# Side-chain choices in an antibody against a DUF7660 protein

The starting design is an antibody Fv that sits across several helices and loops of a bacterial DUF7660 domain-containing protein, mostly through its heavy chain.

Target sequence: MGDRLFEVLEAVQDEASFVGFAELLAADRRSADSLAITLDGFQGEWANQSIADFLEAASAWATSSSFGELPGPKPSNPWQAFALFLWAGRIYE

Starting design: VH: EVQLVQSGAEVKKPGESLKISCKGSGYRFESLHIGWVRQMPGKGLEWMGMIFPYFSDTSYSPSFQGQVTISADKSITTAYLQWSSLKASDTAMYYCARIEFRLKNGRPPPWGQGTLVTVSS VL: DIVMTQTPLSSPVTLGQPASISCRSSQSLLNPLLGTQLSWLQQRPGQPPRLLIYKVSNRLSGVPDRFSGSGAGTDFTLKISRVEAEDVGVYYCMQTYRGTATFGGGTKVEIK

Structure prediction before any mutation:
């Protein structure tokens, strides 16, 4: 969890910081390509290795959280909300 | 072995606070939702809400919104259910469970063993 | 809220005979990406619940094939083809559509 990339996500507040996060996330994905897939299905910190799995995971989290009829904390900052969506594609199973 | 282990039974008086815990092990705790379920004596299951520990985002059943707080501490792989002021009607068994919407590997999501909370004057 | 109506409340069954449990949702549970978000849980006496079936008909690993789920629209069924002593307990349907969750009222399966 002491992931520096997550700290960058937490600081996302505008277009520039969002694009910067996205670039770091892409570099992180590329770095994971050199790692073995573990028994729990992760490659490094990535739960999802294909574009399809990445988008499915992000969408599953968003559907479970963002479309909820139930009250809950949601990012008030749309750029950070989008960054959280991408992060979910990385880590959500 | 994938497990959720809950804190022990509690006996409390109305008006007291309480925080019960659910510790996960054997899996990546923060990557999946943890949900809380109430079962009053002799009754069925009631959904209370859930948390995604990575973001600490929560959702609550309307019946429980404002009645309890769900939280997590990722550093010790633990989720919490908390009351600021208990009522006698809070007497129940409380379960935590790993909630999986995709279930892509088909393995059964674990449930905790339950925490019995008794609130009586 | 999505209401889950479960029948019967009690299903006494002769050992080795089938049992059938019905669940109706107040609205569609179809998620275009994830499928129909209907699950079945088993709670044996004195134990926490466990997930048996997800997305209407998919058995979790380790669940005997005598358990089967089916359904269309808002009507769903859990069947146990040959009830065994270990199947005694309460069965719940559960919906997890779009960040909400609710349970049916439960069906007690017992040997008569």
């Amino acid at each position: 969890m002491g992931d520096r990339l997550f700290e960058v996500l937490e600081a996302v507040q505008d277009e520039a910081s969002f694009v910067g996060f996205a670039e770091l996330l892409a570099a992180d994905r590329r770095s994971a390509d050199s790692l073995a897939i573990t028994l729990d299905g992760f490659q490094g910190e990535w739960a999802n290795q294909s574009i399809a799995d990445f988008l499915e995971a992000a969408s599953a989290w968003a559907t479970s959280s963002s479309f909820g009829e139930l009250p809950g904390p949601k990012p008030s900052n749309p750029w950070q909300a989008f960054a959280l969506f991408l992060w979910a594609g990385r880590i959500y199973e | 072995e994938v497990q959720l282990v809950q804190s022990g039974a509690e006996v409390k008086k109305p008006g007291e606070s309480l925080k019960i815990s659910c510790k996960g092990s054997g899996y990546r705790f923060e990557s999946l939702h943890i949900g809380w379920v109430r079962q009053m004596p002799g009754k069925g299951l009631e959904w209370m809400g859930m948390i995604f520990p990575y973001f600490s985002d929560t959702s609550y059943s309307p019946s429980f919104q404002g009645q309890v707080t769900i939280s997590a501490d990722k550093s010790i792989t633990t989720a919490y259910l908390q009351w600021s002021s208990l009522k006698a009607s809070d007497t129940a068994m409380y379960y935590c469970a790993r909630i999986e919407f995709r279930l892509k590997n088909g393995r059964p999501p674990p449930w905790g063993q339950g925490t019995l909370v008794t609130v009586s004057s | 809220d999505i209401v889950m109506t479960q029948t019967p409340l009690s299903s006494p069954v002769t050992l080795g005979q089938p049992a059938s449990i019905s669940c109706r949702s107040s609205q569609s549970l179809l998620n275009p990406l994830l499928g129909t978000q209907l699950s079945w849980l088993q709670q044996r006496p004195g134990q926490p619940p466990r997930l048996l079936i997800y997305k209407v008909s998919n058995r979790l690993s380790g669940v005997p094939d005598r358990f089967s789920g089916s359904g269309a629209g808002t009507d769903f069924t859990l069947k146990i083809s040959r009830v065994e002593a270990e199947d005694v307990g309460v069965y719940y349907c559960m919906q997890t559509y779009r960040g909400t969750a609710t349970f049916g009222g439960g069906t007690k399966v017992e040997i008569k």

Numbering is sequential along each chain, and residues without a chain label belong to the target. Heavy-chain Phe52, Tyr54 and Phe55 cover a hydrophobic patch around Trp61, Trp87 and Ile91. Heavy-chain Arg28 and Arg102 meet acidic residues, while light-chain Leu33 and Leu34 rest against Glu56.

The structures and binding effects described here may be plausible, but they are computed and have not been measured. Each variant is compared with the reference, the best design so far.

## The heavy-chain CDR2 and CDR1 loops

Heavy-chain Phe52Val replaces a ring that lies against Trp61, Ile91 and Tyr92. The substitution is predicted to be strongly deleterious. No reliable pose emerges, so it is only an inference that valine is too small to cover this patch.

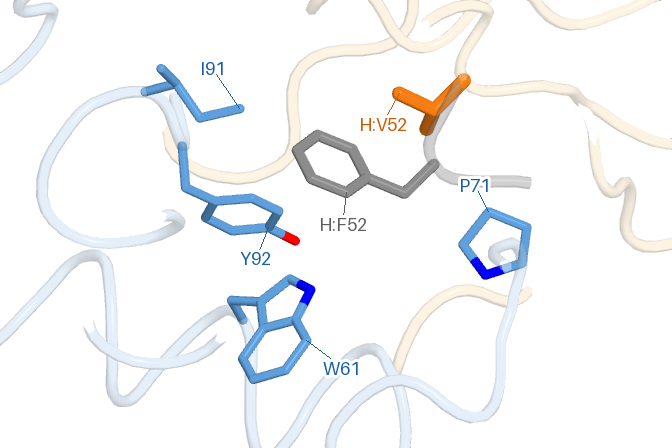
Heavy-chain Phe52Val, with the old side chain gray, the new one orange, and target Trp61, Ile91 and Tyr92 blue. The close-ups each come from a single predicted structure, whose polar contacts are dashed; the text goes by what most predictions agree on, which may be fewer bonds.

Heavy-chain Leu32Tyr changes a residue touching Glu93, the target's last residue. It is predicted to be beneficial and enters the reference. Tyrosine keeps that contact, although heavy-chain Ser31 and Arg102 each lose an interaction with Glu93. The ring may offer a broader surface, but the contacts do not clearly explain the gain.

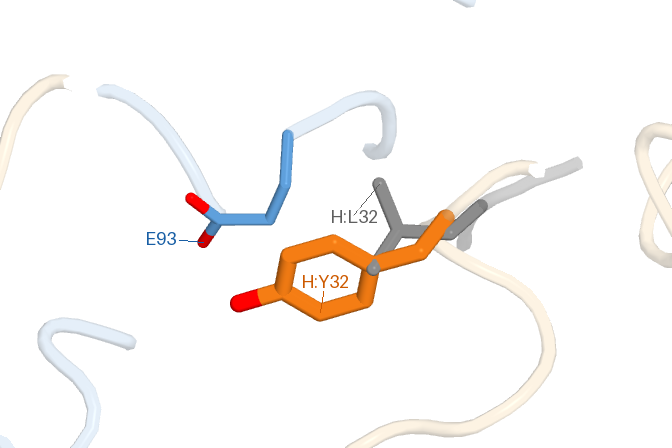
Heavy-chain Leu32Tyr beside target Glu93.

## Around the Glu56 helix

Light-chain Leu34Val shortens a side chain resting on Glu56. The prediction is deleterious, and leucine stays. Valine still reaches Glu56, but several heavy-chain contacts shift, suggesting that the shorter residue alters how the antibody sits.

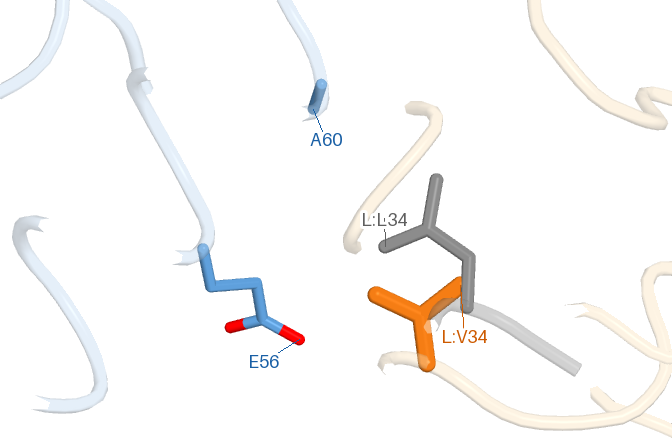
Light-chain Leu34Val with target Glu56 and Ala60.

The next variant pairs heavy-chain Arg107Leu with light-chain Leu33Arg. The old arginine grazes Leu39 and Asp40, and the old leucine leans on Glu56. Predicted to be strongly deleterious, the pair is dropped. The new leucine finds no lasting contact, and the new arginine only skims Glu56, Ser59 and Thr63. A nearby acid does not guarantee a salt bridge, though either substitution could be responsible for the loss.

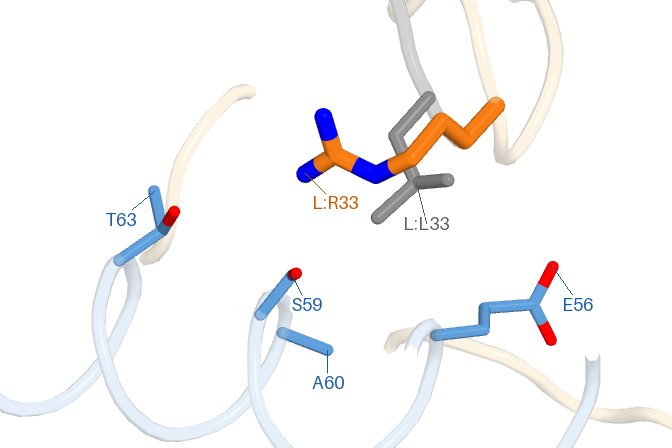
Light-chain Leu33Arg near target Glu56, Ser59 and Thr63.

Heavy-chain His33Tyr replaces a histidine that touches Tyr92 and hydrogen-bonds to it and to Ser65. This is predicted to be highly deleterious, so histidine remains. Tyrosine lies against Ser64 and Tyr92 without either bond, and heavy-chain Asp57 loses its bond to Ser65. Extra bulk seems a poor exchange for this polar network.

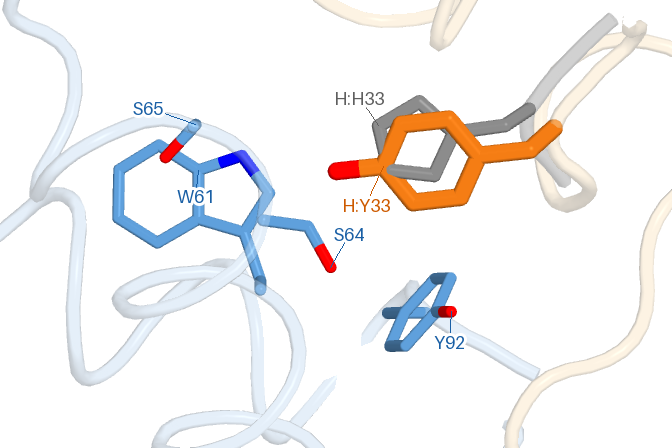
Heavy-chain His33Tyr among target Ser64, Ser65 and Tyr92.

## Heavy-chain CDR2 and the light-chain loops

Heavy-chain Tyr54Pro comes with heavy-chain Ser59Ala. The tyrosine contacts Phe6, Trp87 and Ile91 and hydrogen-bonds to Trp87, while the serine brushes Leu70. The variant is predicted to be beneficial, and both substitutions are carried forward. Proline only grazes Phe6 and Ile91, alanine still brushes Leu70, and heavy-chain Ser31 regains its packing against Glu93. Proline's restricted backbone might steady the loop enough to offset the lost contacts, but its effect cannot be separated from alanine's.

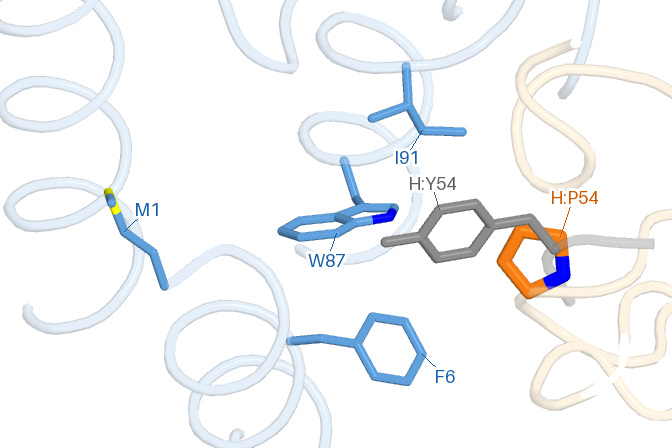
Heavy-chain Tyr54Pro with target Phe6, Trp87 and Ile91.

Light-chain Leu29Val and Ala101Ile alter two residues with no persistent target contact. Together they are predicted to be beneficial and join the reference. Neither new side chain engages the target, yet heavy-chain His33 now packs against Ser64, and the backbone of light-chain Gly99 hydrogen-bonds to that serine. The pair probably acts indirectly, by positioning the loops.

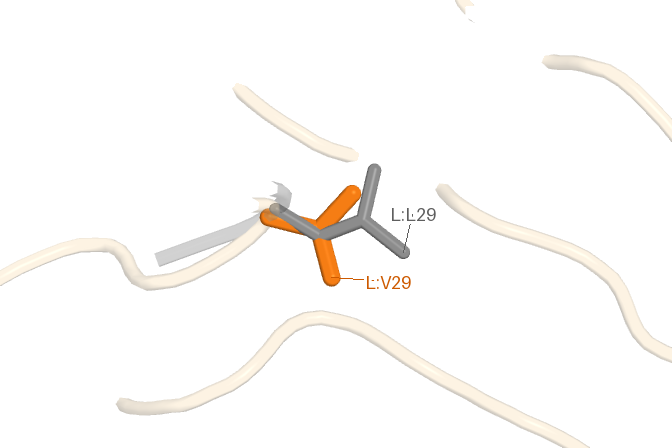
Light-chain Leu29Val, with no target residue near enough to be drawn.

## The CDR3 loops

Heavy-chain Arg102Lys is combined with light-chain Leu33Trp. The arginine lies along Glu56, Ala57, Ala60 and Glu93, forms a salt bridge with Glu56, and hydrogen-bonds to Asn48 and the backbones of Asp53 and Tyr92. The leucine touches Glu56. A strongly deleterious prediction leaves the reference unchanged. Lysine bonds only to Asn48 and, backbone to backbone, to Glu93, while tryptophan hardly reaches Glu56. Charge alone probably cannot replace arginine's flat, multiply bonding guanidinium group, although tryptophan may share the cost.

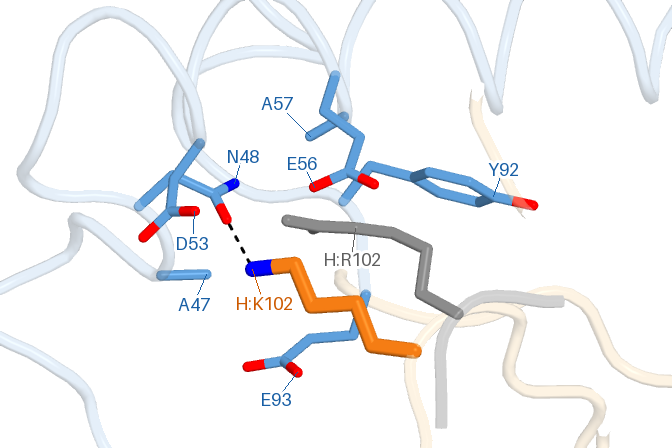
Heavy-chain Arg102Lys among target Asn48, Asp53, Glu56, Tyr92 and Glu93.

Light-chain Arg98Tyr and Thr100Trp replace an arginine that touches Thr63 and pairs with Glu69, and a threonine that skims Leu70. The variant is predicted to be markedly deleterious and is set aside. Tyrosine keeps the Thr63 contact and tryptophan settles against Leu70, but the salt bridge disappears, as does the hold of heavy-chain His33 on Ser64. The added hydrophobic contact apparently fails to repay these losses.

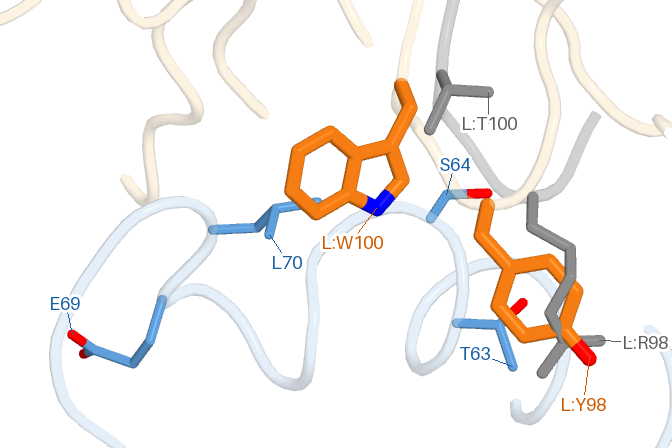
Light-chain Arg98Tyr and Thr100Trp with target Thr63, Glu69 and Leu70.

## The CDR1 loops and their neighbours

Heavy-chain Arg28Lys accompanies light-chain Leu34Thr. The arginine forms salt bridges with Asp40 and Glu45, rests on Phe42 and bonds to the Gly44 backbone; the leucine covers Glu56 and Ala60. The pair is predicted to be deleterious and is not kept. Lysine retains only Phe42 and Glu45, and threonine scarcely meets Glu56. Reduced reach at either position could explain the result.

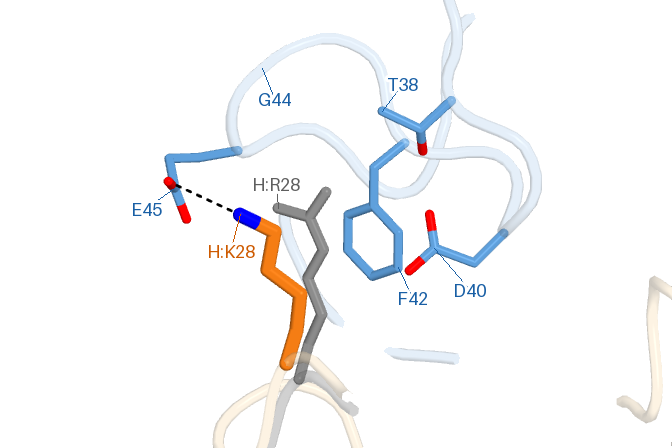
Heavy-chain Arg28Lys with target Asp40, Phe42, Gly44 and Glu45.

Heavy-chain Ser31His and Phe55Met change a serine bonded to the Ile91 and Glu93 backbones, and a ring nestled among Phe6, Trp61, Phe67, Leu84 and Trp87. The predicted effect is strongly deleterious, so neither is adopted. Histidine preserves both bonds and adds packing against Phe42 and Ile91, but methionine misses Phe6 and Phe67. A less well filled pocket is one plausible cause; another is that heavy-chain Arg28 loses its salt bridge with Glu45.

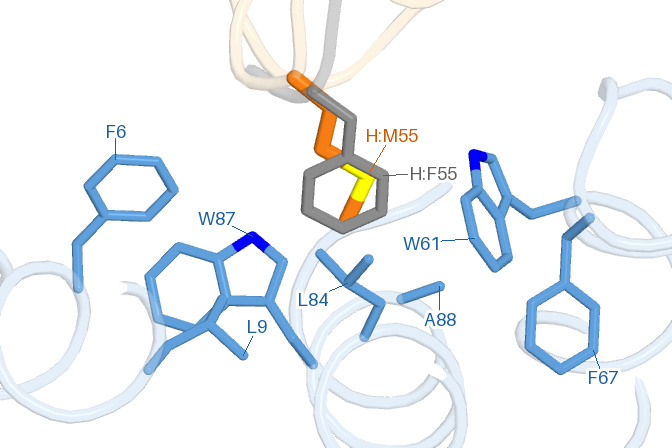
Heavy-chain Phe55Met among target Phe6, Trp61, Phe67, Leu84 and Trp87.

Heavy-chain His33Thr is paired with light-chain Leu34Glu. In the current reference, the histidine touches and hydrogen-bonds to Ser64 and Tyr92, and the leucine covers Glu56 and Ala60. This variant is predicted to be highly deleterious and is discarded. Threonine merely grazes Tyr92, and glutamate does the same at Glu56. The former is probably too short, and the latter may be repelled by the acidic helix.

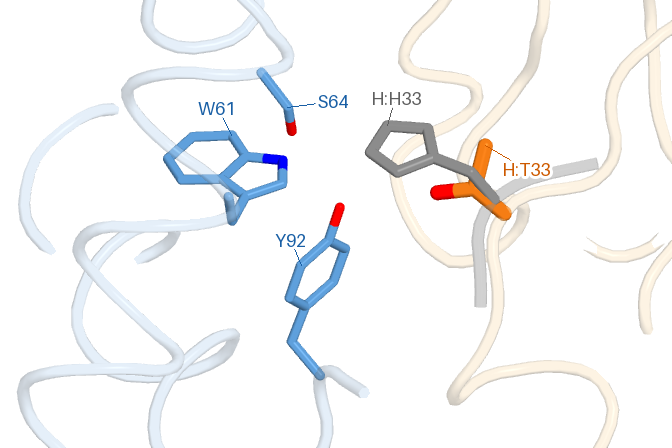
Heavy-chain His33Thr with target Trp61, Ser64 and Tyr92.

## Around Trp61 and Ser65

Heavy-chain Phe52Arg puts a charge in place of the ring contacting Trp61, Ile91 and Tyr92. It is predicted to be strongly deleterious, and phenylalanine stays. Arginine touches Trp61 and Ser65, bonding to the serine and the tryptophan's backbone, but leaves Ile91 and Tyr92. Heavy-chain Phe55 also loses Trp61. The new hydrogen bonds seem worth less than the aromatic packing they displace.

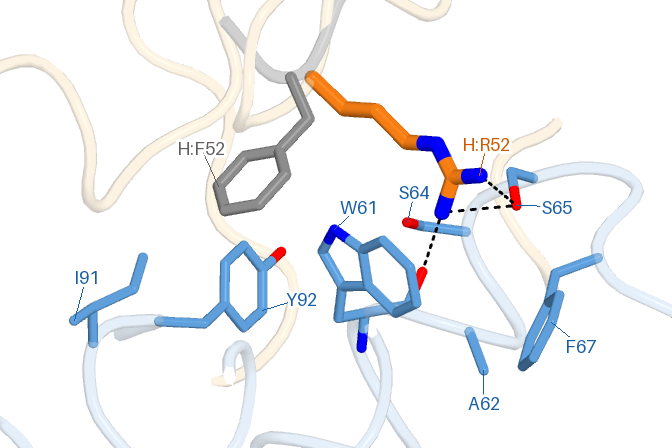
Heavy-chain Phe52Arg among target Trp61, Ser65, Ile91 and Tyr92.

Heavy-chain Asp57Ser comes with light-chain Leu33Ile. The aspartate hydrogen-bonds to Trp61 and Ser65 and touches Phe67, while the leucine rests on Glu56. With a deleterious prediction, the reference stands. Isoleucine maintains its contact, whereas serine only brushes Trp61. The lost hydrogen bonds are the likelier cause, though neither substitution is tested alone.

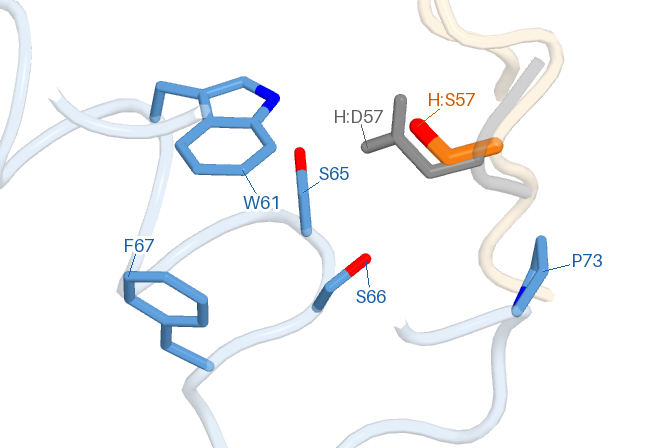
Heavy-chain Asp57Ser near target Trp61, Ser65 and Phe67.

Heavy-chain Phe52Ser and light-chain Arg98His replace the ring on Trp61, Ile91 and Tyr92 and the arginine at Thr63 and Glu69. The combination is predicted to be deleterious and is not retained. Serine makes only glancing contact with Ser65, as does histidine with Thr63 and Ser64. Lost aromatic packing and the missing salt bridge probably both matter. The contacts do not explain why the penalty is milder than for valine or arginine alone at heavy-chain position 52.

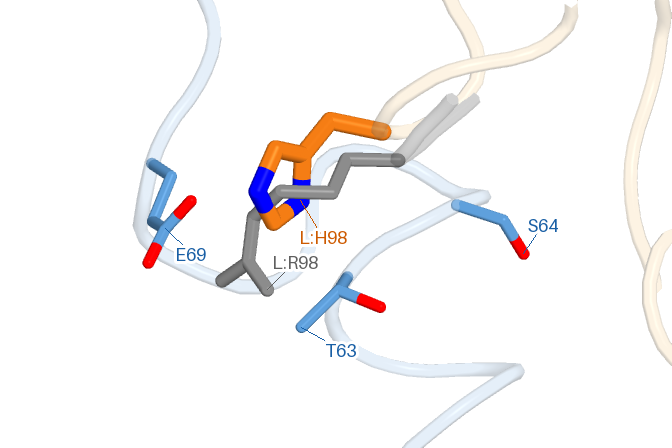
Light-chain Arg98His with target Thr63, Ser64 and Glu69.

## The whole interface

The best design carries heavy-chain Leu32Tyr, Tyr54Pro and Ser59Ala with light-chain Leu29Val and Ala101Ile. It is predicted to be far better than the start, and its interface is modelled with confidence.

Final design: VH: EVQLVQSGAEVKKPGESLKISCKGSGYRFESYHIGWVRQMPGKGLEWMGMIFPPFSDTAYSPSFQGQVTISADKSITTAYLQWSSLKASDTAMYYCARIEFRLKNGRPPPWGQGTLVTVSS VL: DIVMTQTPLSSPVTLGQPASISCRSSQSVLNPLLGTQLSWLQQRPGQPPRLLIYKVSNRLSGVPDRFSGSGAGTDFTLKISRVEAEDVGVYYCMQTYRGTITFGGGTKVEIK

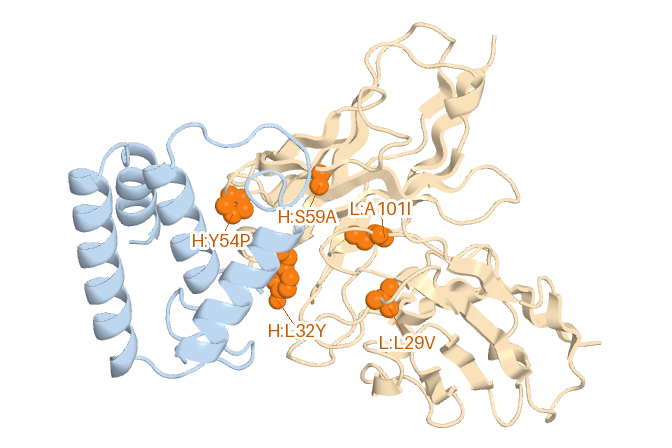
The final complex, with the target pale blue, the antibody pale orange, and side chains that differ from the start as orange spheres.

Against this target, the predictions favor aromatic rings at heavy-chain positions 52 and 55, covering the hydrophobic patch around Trp61. Beside them, they favor the compact hydrogen-bonding groups of heavy-chain His33 and Asp57. Arginines at heavy-chain positions 28 and 102 and light-chain position 98 suit the surrounding acids, while leucines at light-chain positions 33 and 34 suit the helix surface near Glu56. Tyrosine is preferred to leucine at heavy-chain position 32. Many of these preferences rest on paired substitutions, and the firmest evidence is for heavy-chain Phe52 and His33.

The predictions disfavor shrinking or charging the central rings, trading arginine for lysine, placing charges on the light-chain side of Glu56, and giving up polar bonds for bulk. They leave more room for change at the rim and at positions that may shape the loops without touching the target.